Target, 2,3-bisphosphoglycerate-dependent phosphoglycerate mutase: MKRIVLIRHGESLWNKENRFTGWTDVDLSEKGIEEAKKAGELMKKEGFQFTKAYTSYLKRAVKTLNGVLDVMDLDWIPVEKTWRLNEKHYGMLQGLNKAETAEKYGDEQVLIWRRSYDVPPTPMEKEDPRSPFMDPRYKGVCEKDLPLTEALCDTVNRILPYWNETIFPTLKEHDEVLVAAHGNSLRGIIKVLKNISDEDIISLNLPTAVPYVFEFDDNLRLVKDYFLGDPEEIKKLMEAVANQGKKK

Starting minibinder: DWKEGMRQIFLLLAGVDEENADAFDENYEEFARAARGASDDEALRLLREFLVKSAREAYDDPDEGEGAEFLVKKLFEALSDDEREFIRAFLRSQ

Folding the sequences together gives this model.
């Protein structure tokens, strides 16, 4: 049996403020740090033994991964960082909150961006100080691949080659692999694994820092997928409620 | 008490923590009345819909919003037949 675990980064400072984050390198909140620790404790308790991990170039995902690995005593495993796992680039929306965006662009336009698979936000200028073209971390990336905005389809399309060529084949040499990334970037992975349509992926997201497990057989066929933690807690609570009723 | 215990179970099924439970708490009694009058299969469907609505109202993420329907679906799939029957019995007693 082979397993890949997906984990969306913990709460960021801009999640807390309702701001579009994208490729802006915003840090985890205190709650986000604790979420990563809790996820690592849960996966350790469940007996996961990761031997390879992947993450983006953005610190909120990197720090979520580091917090998990630290709690699991797995700091030693190989980690690959890639821009291809970065969040969807939100162009000129980056840094705006929902209200500011609606005021600037109108409610109708914001709804189109939120509900479209293939309509990107207004692009930022290449010379913008926030542009990936101005950031040394992306110097080794071909200029044609650096976004100034992305629709969800663009994010999916840049992730798929890395998934197909690097992450998924890791299961040939590793039994358990961890991927720490972002809401939209993980939707792209789930879309491929679950054969989800362009329309259905729009309403699908992962909660922050909850491990999502994919299990594969020895032929690397998907067997099942599930969230970790909550089903066992629900079982314990139901047993407790049932026992209270019997005593009374 | 057992009513609070079931509330905690439902919040977990919705992926909603205590500090974000206002929508759940405000709308629970209307849902409970509808579910009590429904067949067993309909009551669980109403519960799923109520939980998704509660989660969507609890969290506003401008990047893409909450994946409440996906989360609720996966957590319901993980319930055993005994756990489903326990929930049905509770909903009938409301």
């Amino acid at each position: 049996m082979k397993r890949i675990v997906l984990i969306r980064h913990g709460e960021s400072l801009w999640n807390k403020e309702n701001r579009f984050t994208g490729w802006t390198d915003v840090d985890l909140s205190e709650k986000g740090i604790e979420e990563a620790k809790k996820a690592g404790e849960l996966m350790k308790k469940e007996g996961f033994q990761f031997t390879k991990a992947y993450t983006s170039y953005l610190k909120r995902a990197v720090k979520t991964l580091n917090g998990v690995l630290d709690v699991m005593d797995l700091d030693w495993i190989p980690v690959e960082k890639t821009w291809r796992l970065n969040e969807k680039h939100y162009g000129m929306l980056q840094g705006l909150n929902k209200a500011e965006t609606a005021e600037k662009y109108g409610d109708e336009q914001v709804l189109i961006w939120r509900r479209s698979y293939d309509v990107p936000p207004t692009p930022m200028e290449k010379e913008d100080p926030r542009s990936p073209f101005m950031d040394p971390r992306y110097k080794g990336v071909c200029e044609k691949d650096l976004p100034l905005t992305e629709a969800l389809c663009d994010t999916v399309n840049r992730i798929l080659p890395y998934w197909n060529e690097t992450i998924f084949p890791t299961l040939k040499e590793h039994d358990e692999v961890l991927v720490a990334a972002h809401g939209n970037s993980l939707r792209g992975i789930i879309k491929v694994l679950k054969n989800i349509s362009d329309e259905d992926i729009i309403s699908l997201n992962l909660p922050t820092a909850v491990p999502y497990v994919f299990e594969f057989d020895d032929n690397l066929r998907l067997v099942k997928d599930y969230f970790l933690g909550d089903p066992e807690e629900i079982k314990k609570l139901m047993e407790a409620v049932a026992n209270q009723g019997k005593k009374k | 008490d057992w009513k609070e215990g079931m509330r905690q179970i439902f919040l977990l099924l919705a992926g909603v923590d205590e500090e974000n439970a206002d929508a759940f708490d405000e709308n629970y009694e209307e849902f409970a009345r509808a579910a009590r009058g429904a067949s067993d299969d309909e009551a669980l469907r109403l519960l799923r819909e109520f939980l998704v609505k509660s989660a969507r109202e609890a969290y506003d993420d401008p990047d893409e919003g909450e994946g409440a329907e996906f989360l609720v679906k996966k957590l319901f799939e993980a319930l055993s037949d005994d756990e489903r029957e326990f929930i049905r019995a509770f909903l009938r007693s409301q």

The 94-residue binder began with its first and fourth helices against the target's C-terminal region, including strand residues Tyr212 and Phe227 and the helix bearing Ile234, Leu237, Met238 and Val241. Its loops reached charged residues nearby. Nothing was measured in a lab; all structures and outcomes were computed. Each mutant was made from the parent, the best design up to that point, and every substitution was in the binder.

Leu71→Gln and Glu83→Leu changed residues that had rested on target Phe227 and Met238, respectively. Predicted target engagement was greatly reduced, and no reliable complex emerged. A polar amide may have suited Phe227 poorly, but the two effects could not be separated.

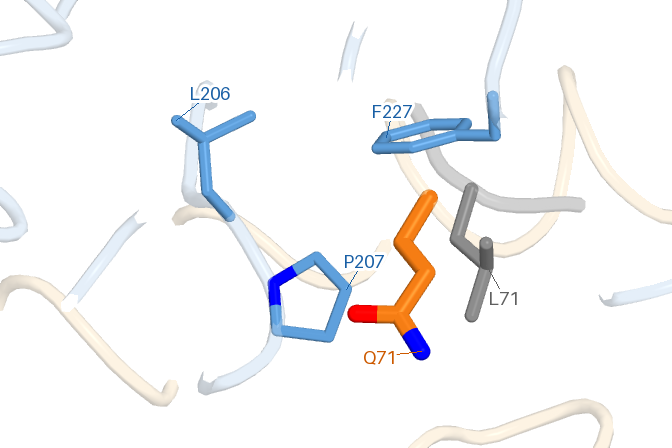
Leu71→Gln near target Leu206, Pro207 and Phe227, with the old side chain gray, the new one orange and target residues blue. The close-ups each come from a single predicted structure, whose polar contacts are dashed; the description keeps to bonds found in a majority of the models.

Ile9→Val shortened a side chain lying on target Leu237 and Met238, while Asp60→Arg reversed a charge paired with target Lys98. The mutant was predicted to bind about as well as the parent, which was kept. Val9 held the same partners and Arg60 only grazed target Asn18, suggesting that the Asp60 salt bridge was dispensable.

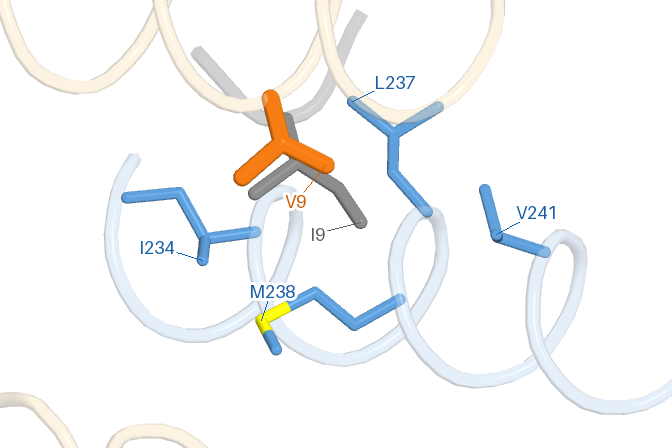
Ile9→Val beside target Ile234, Leu237, Met238 and Val241.

Met6→Tyr and Glu83→Met replaced residues touching target Val241 and Met238, respectively. With both introduced, modelled binding declined. The binder could not be placed with confidence, so no contacts explained the loss.

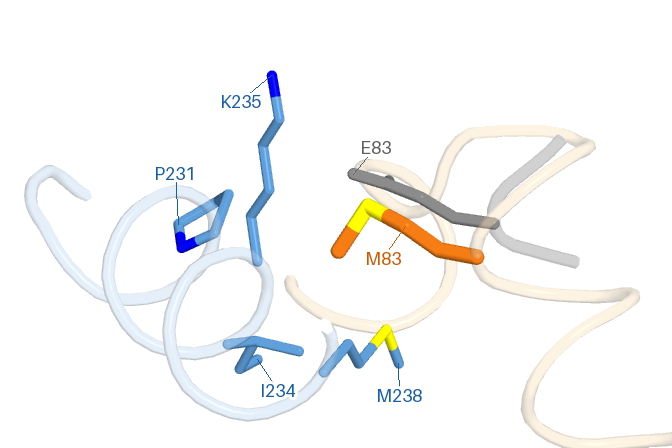
Glu83→Met near target Pro231, Ile234, Lys235 and Met238.

Glu19→Arg, Leu71→Phe and Lys74→Glu came together. Glu19 had paired with target Lys31, and Leu71 had touched target Phe227. Lys74 had lain across target Tyr212, Asp225 and Phe227, forming a salt bridge and a backbone hydrogen bond with Asp225. Computed binding stayed put, as did the parent. Arg19 and Glu74 now faced like charges, while Phe71 added target Pro207, a nonpolar gain that may have offset them.

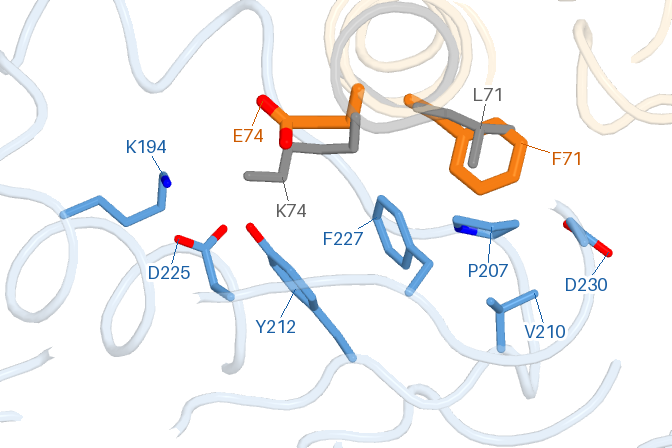
Lys74→Glu and Leu71→Phe near target Pro207, Tyr212, Asp225 and Phe227.

Pro62→Phe, Asp63→Ile and Gly67→Ser altered the start of the fourth helix. On the target, Pro62 had contacted Asn18, Arg19 and Phe20, Asp63 had hydrogen-bonded to Thr21 and Tyr90, and Gly67 had skimmed Ser203 through Asn205. Predicted affinity sank below the parent's, with no dependable pose. Proline and aspartate often stabilize the beginning of a helix, so their removal may have unsettled it.

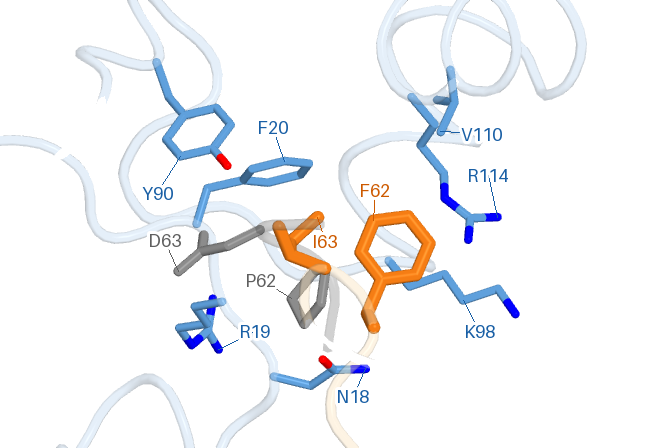
Asp63→Ile and Pro62→Phe near target Asn18, Arg19, Phe20 and Tyr90.

Ile9→Tyr, Gly67→Leu and Lys74→Val changed residues facing target Leu237 and Met238, the Asn205 loop, and the Asp225 strand, respectively. The binder was expected to be far less able to bind, and its placement was uncertain. Crowding at position 9 or 67 was plausible, though neither was tested alone.

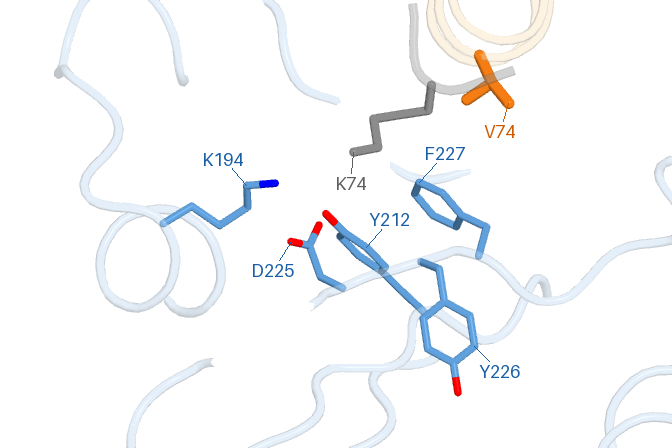
Lys74→Val near target Lys194, Tyr212, Asp225 and Phe227.

Leu13→Tyr enlarged a residue resting on target Ile234, and Asp61→Met removed a salt bridge to target Arg8. The predicted effect was a large drop in engagement. Without a trustworthy complex, the added bulk and the lost charge both remained possible causes.

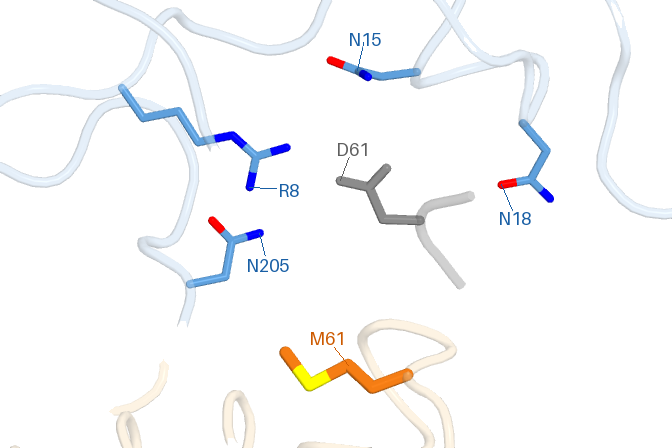
Asp61→Met, laid onto the parent's pose, near target Arg8, Asn15, Asn18 and Asn205.

Glu64→Thr replaced another partner of target Arg8, and Leu71→Val trimmed the side chain on target Phe227. Next to the parent, this mutant bound about equally well in the model and was not adopted. Thr64 hydrogen-bonded to Arg8, both new residues reached target Pro207, and Val71 kept Phe227. The smaller side chains apparently did comparable work.

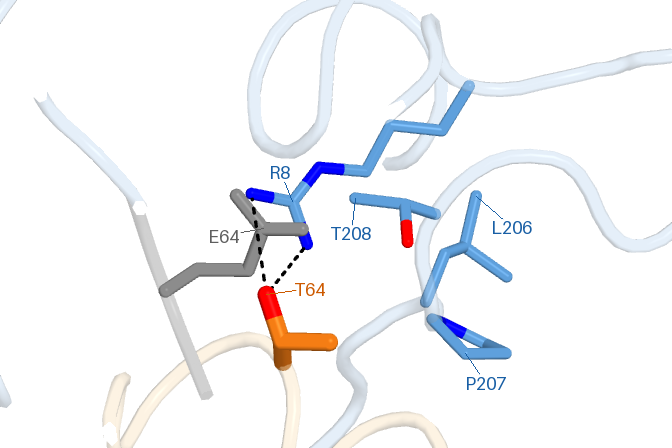
Glu64→Thr near target Arg8, Leu206, Pro207 and Thr208, with the parent laid onto the new pose.

Gly67→His and Leu79→Phe put rings at lightly engaged positions, the first beside target Ser203 through Asn205, the second beside target Ile234 and Met238. Predicted binding declined steeply, leaving no credible arrangement. Light contact may not have meant room for a ring.

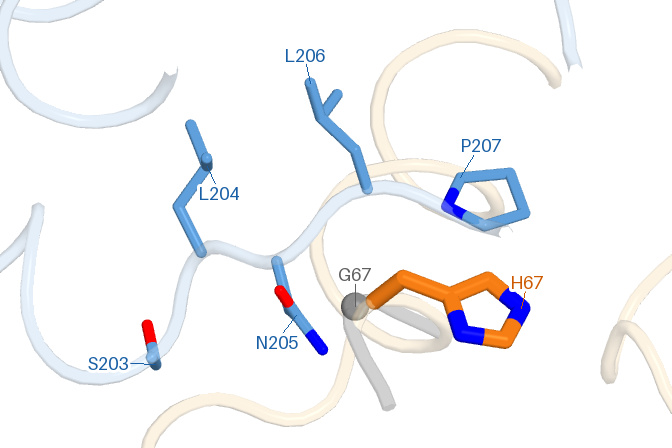
Gly67→His against the target loop from Ser203 to Pro207.

Gly65→Arg changed a residue with no lasting target contact, while Lys74→Phe removed the salt bridge to target Asp225. Modelled binding went sharply down, and the complex was poorly defined. Since an earlier mutant had tolerated Glu74, losing that bridge seemed an insufficient explanation.

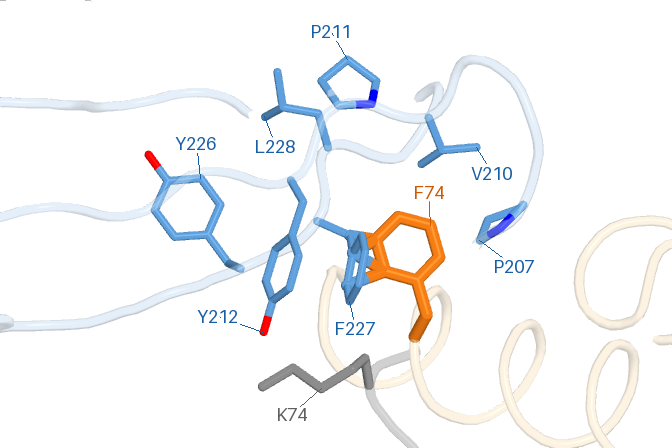
Lys74→Phe near target Tyr212, Tyr226, Phe227 and Leu228.

Leu13→His replaced a contact with target Ile234, and Phe70→Ser removed a ring nestled among target Leu204, Tyr212 and Phe227. Computed affinity fell far below the parent's, and no reliable pose was found. Both substitutions traded hydrophobic side chains for polar ones, and serine probably could not fill the space the ring had left.

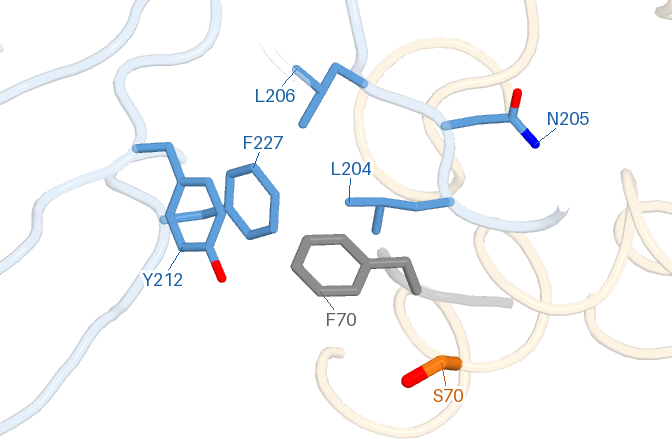
Phe70→Ser among target Leu204, Asn205, Leu206, Tyr212 and Phe227.

Gln8→Glu, Gly67→Ala and Leu71→Ile were combined. Gln8 had brushed target Leu237, Gly67 had skimmed the target's Asn205 loop, and Leu71 had touched target Phe227. The mutant was predicted to be better able to bind and became the parent. In a shifted pose, Glu8 met Leu237, Ala67 settled against target Asn205, Leu206 and Pro207, and Ile71 spanned Pro207 and Phe227. Binder Asp61 and Asp63 gained salt bridges to target Lys98 and Arg114, respectively, while Asp17 and Asp60 lost theirs. A methyl group may have fitted the loop where the larger residues tried at 67 had not, although no substitution was isolated.

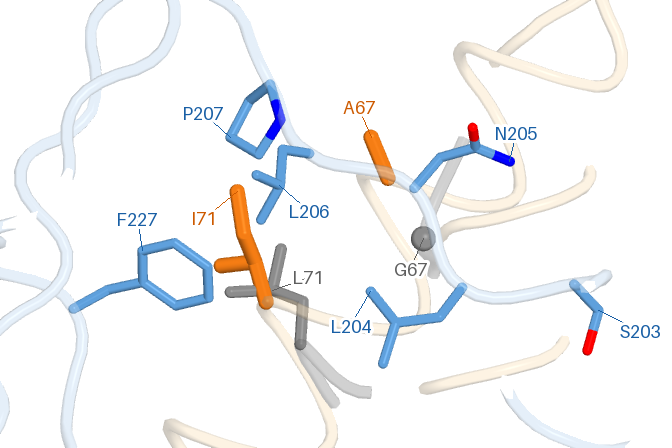
Gly67→Ala and Leu71→Ile beside target Ser203 through Pro207 and Phe227.

Gly5→Met filled out a position just within reach of target Val241. Glu66→Phe replaced a residue that had paired with target Arg114, touched Ser203 and hydrogen-bonded to Asn205. Predicted engagement was reduced relative to the new parent. Met5 lay on target Ala240 and Val241, and Phe66 on target Arg115 and Ser203, but this packing apparently did not repay the lost polar bonds.

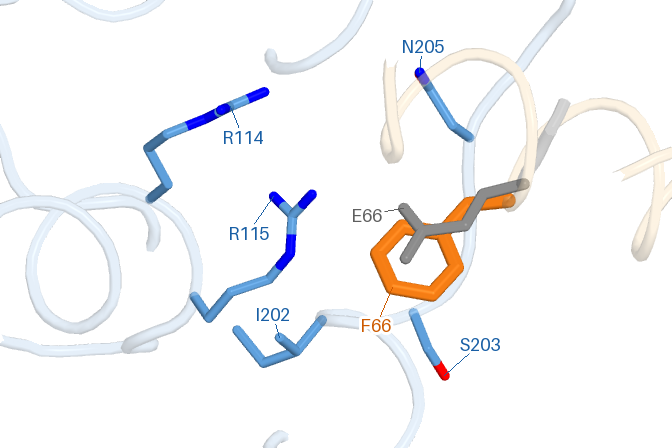
Glu66→Phe near target Arg114, Arg115, Ser203 and Asn205.

Met6→Leu changed a residue by then only grazing target Val241, and Glu83→Phe changed one lying on target Met238. This mutant bound better in the model, and both substitutions were carried forward. Leu6 made no lasting target contact, Phe83 stayed on Met238, and binder Leu79 gained target Ile234 and Lys235, though Leu13 and Ile87 lost their contacts. An aromatic ring plausibly suited methionine. Hydrophobicity alone was a doubtful explanation, since Leu83 and Met83 had appeared in poorer mutants, albeit with different companions.

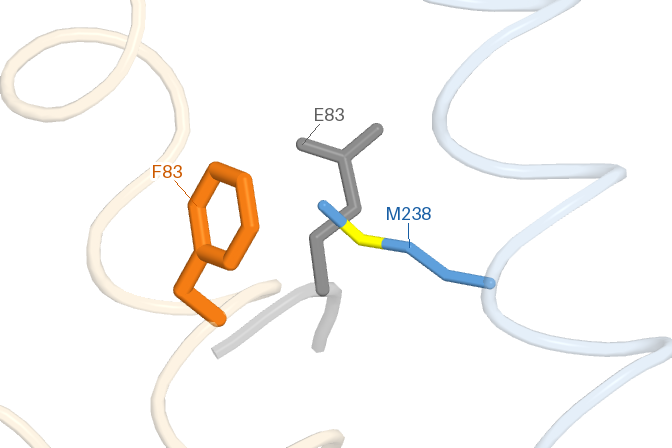
Glu83→Phe beside target Met238, with the preceding parent laid onto the new pose.

Ile9→Tyr, Pro62→Asp and Leu79→Ile followed. On the target, Ile9 had touched Leu237 and Met238, Pro62 had touched Arg114, and Leu79 had touched Ile234 and Lys235. Once these were introduced, predicted binding declined. Tyr9 kept its partners and Asp62 formed a salt bridge with Arg114, but Ile79 barely reached Ile234. Looser packing or the missing proline may have outweighed the new charge pair.

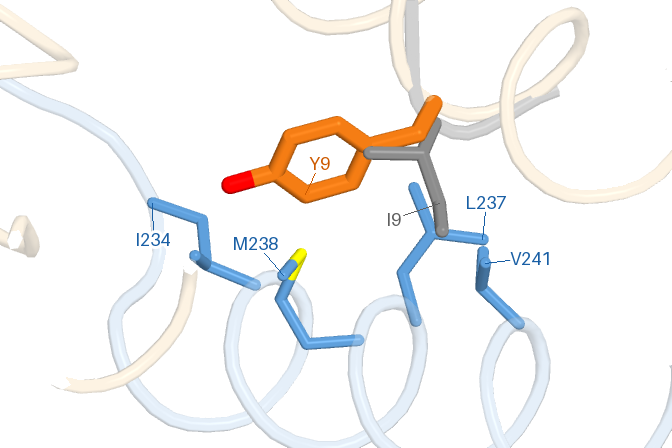
Ile9→Tyr beside target Ile234, Leu237, Met238 and Val241.

Asn20→Gln altered a loop residue without steady target contact, and Leu75→Gln replaced one resting on target Phe227. Computed binding went up, making this the parent. Gln20 remained unengaged and Gln75 only brushed target Phe227 and Gly229, so their own contacts did not explain the gain. Elsewhere, binder Glu66 added a salt bridge to target Arg115, and Lys74 hydrogen-bonded to the backbone of target Asp225.

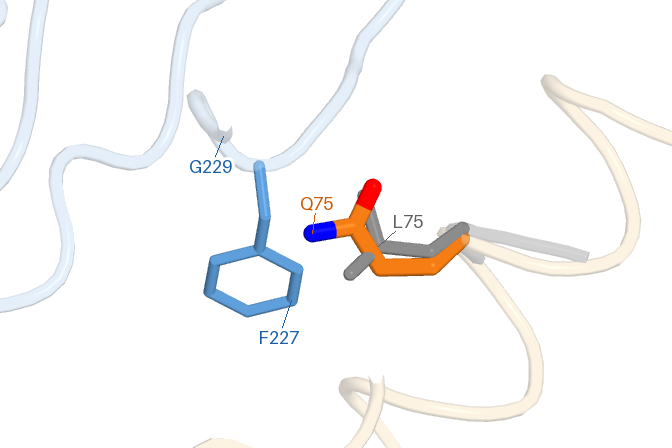
Leu75→Gln near target Phe227 and Gly229.

Glu19→Asp and Ala78→Leu changed residues then lacking steady target contact, while Pro62→Glu replaced the proline against target Arg114. Predicted affinity sank far below the parent's. Glu62 paired with Arg114, Leu78 reached target Tyr226, and Asp19 stayed free, but binder Asp1 and Trp2 lost their hold on target Val241, Ala242 and Gln244. Added bulk at 78 or the loss of proline may have displaced the binder.

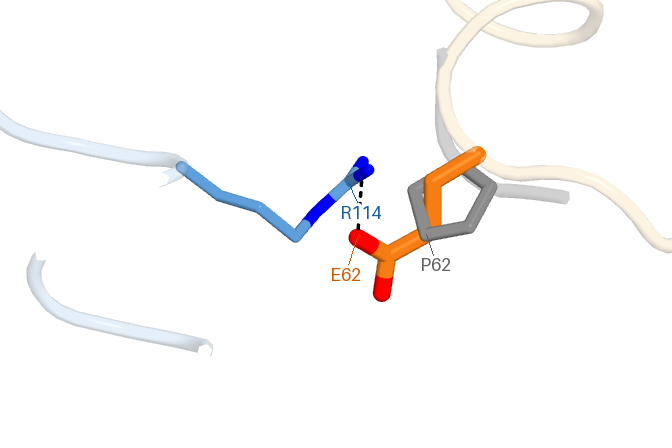
Pro62→Glu beside target Arg114.

The best design carried Met6→Leu, Gln8→Glu, Asn20→Gln, Gly67→Ala, Leu71→Ile, Leu75→Gln and Glu83→Phe. It had a confidently modelled interface and was predicted to bind far better than the start.

Final minibinder: DWKEGLREIFLLLAGVDEEQADAFDENYEEFARAARGASDDEALRLLREFLVKSAREAYDDPDEGEAAEFIVKKQFEALSDDFREFIRAFLRSQ

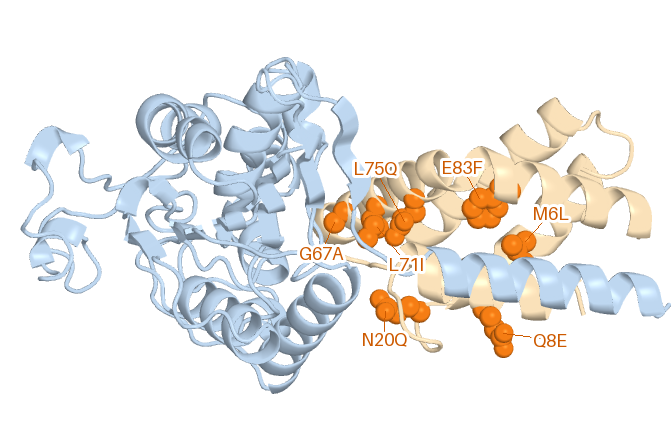
The final complex, with the target pale blue, the binder pale orange and side chains differing from the start as orange spheres.

The predictions favored a binder that covered two hydrophobic surfaces. On the first, binder Phe70 sat among target Leu204, Leu206, Tyr212 and Phe227, with a small alanine at 67 against the Asn205 loop and a nonpolar residue at 71 across Pro207 and Phe227. On the second, the target helix from Ile234 to Ala242 took aliphatic side chains at binder positions 9, 12 and 79 and aromatic ones at 2, 83 and 86. Beside these, acidic binder residues at 61, 63 and 66 matched target Lys98, Arg114 and Arg115. Binder Lys74 paired with target Asp225, though that charge appeared negotiable.

The predictions disfavored anything larger than alanine at binder position 67, tyrosine at 9, a small polar residue at 70, a ring in place of Glu66, and replacing Pro62, even to gain a salt bridge. Because every substitution came with others, these preferences remained inferences.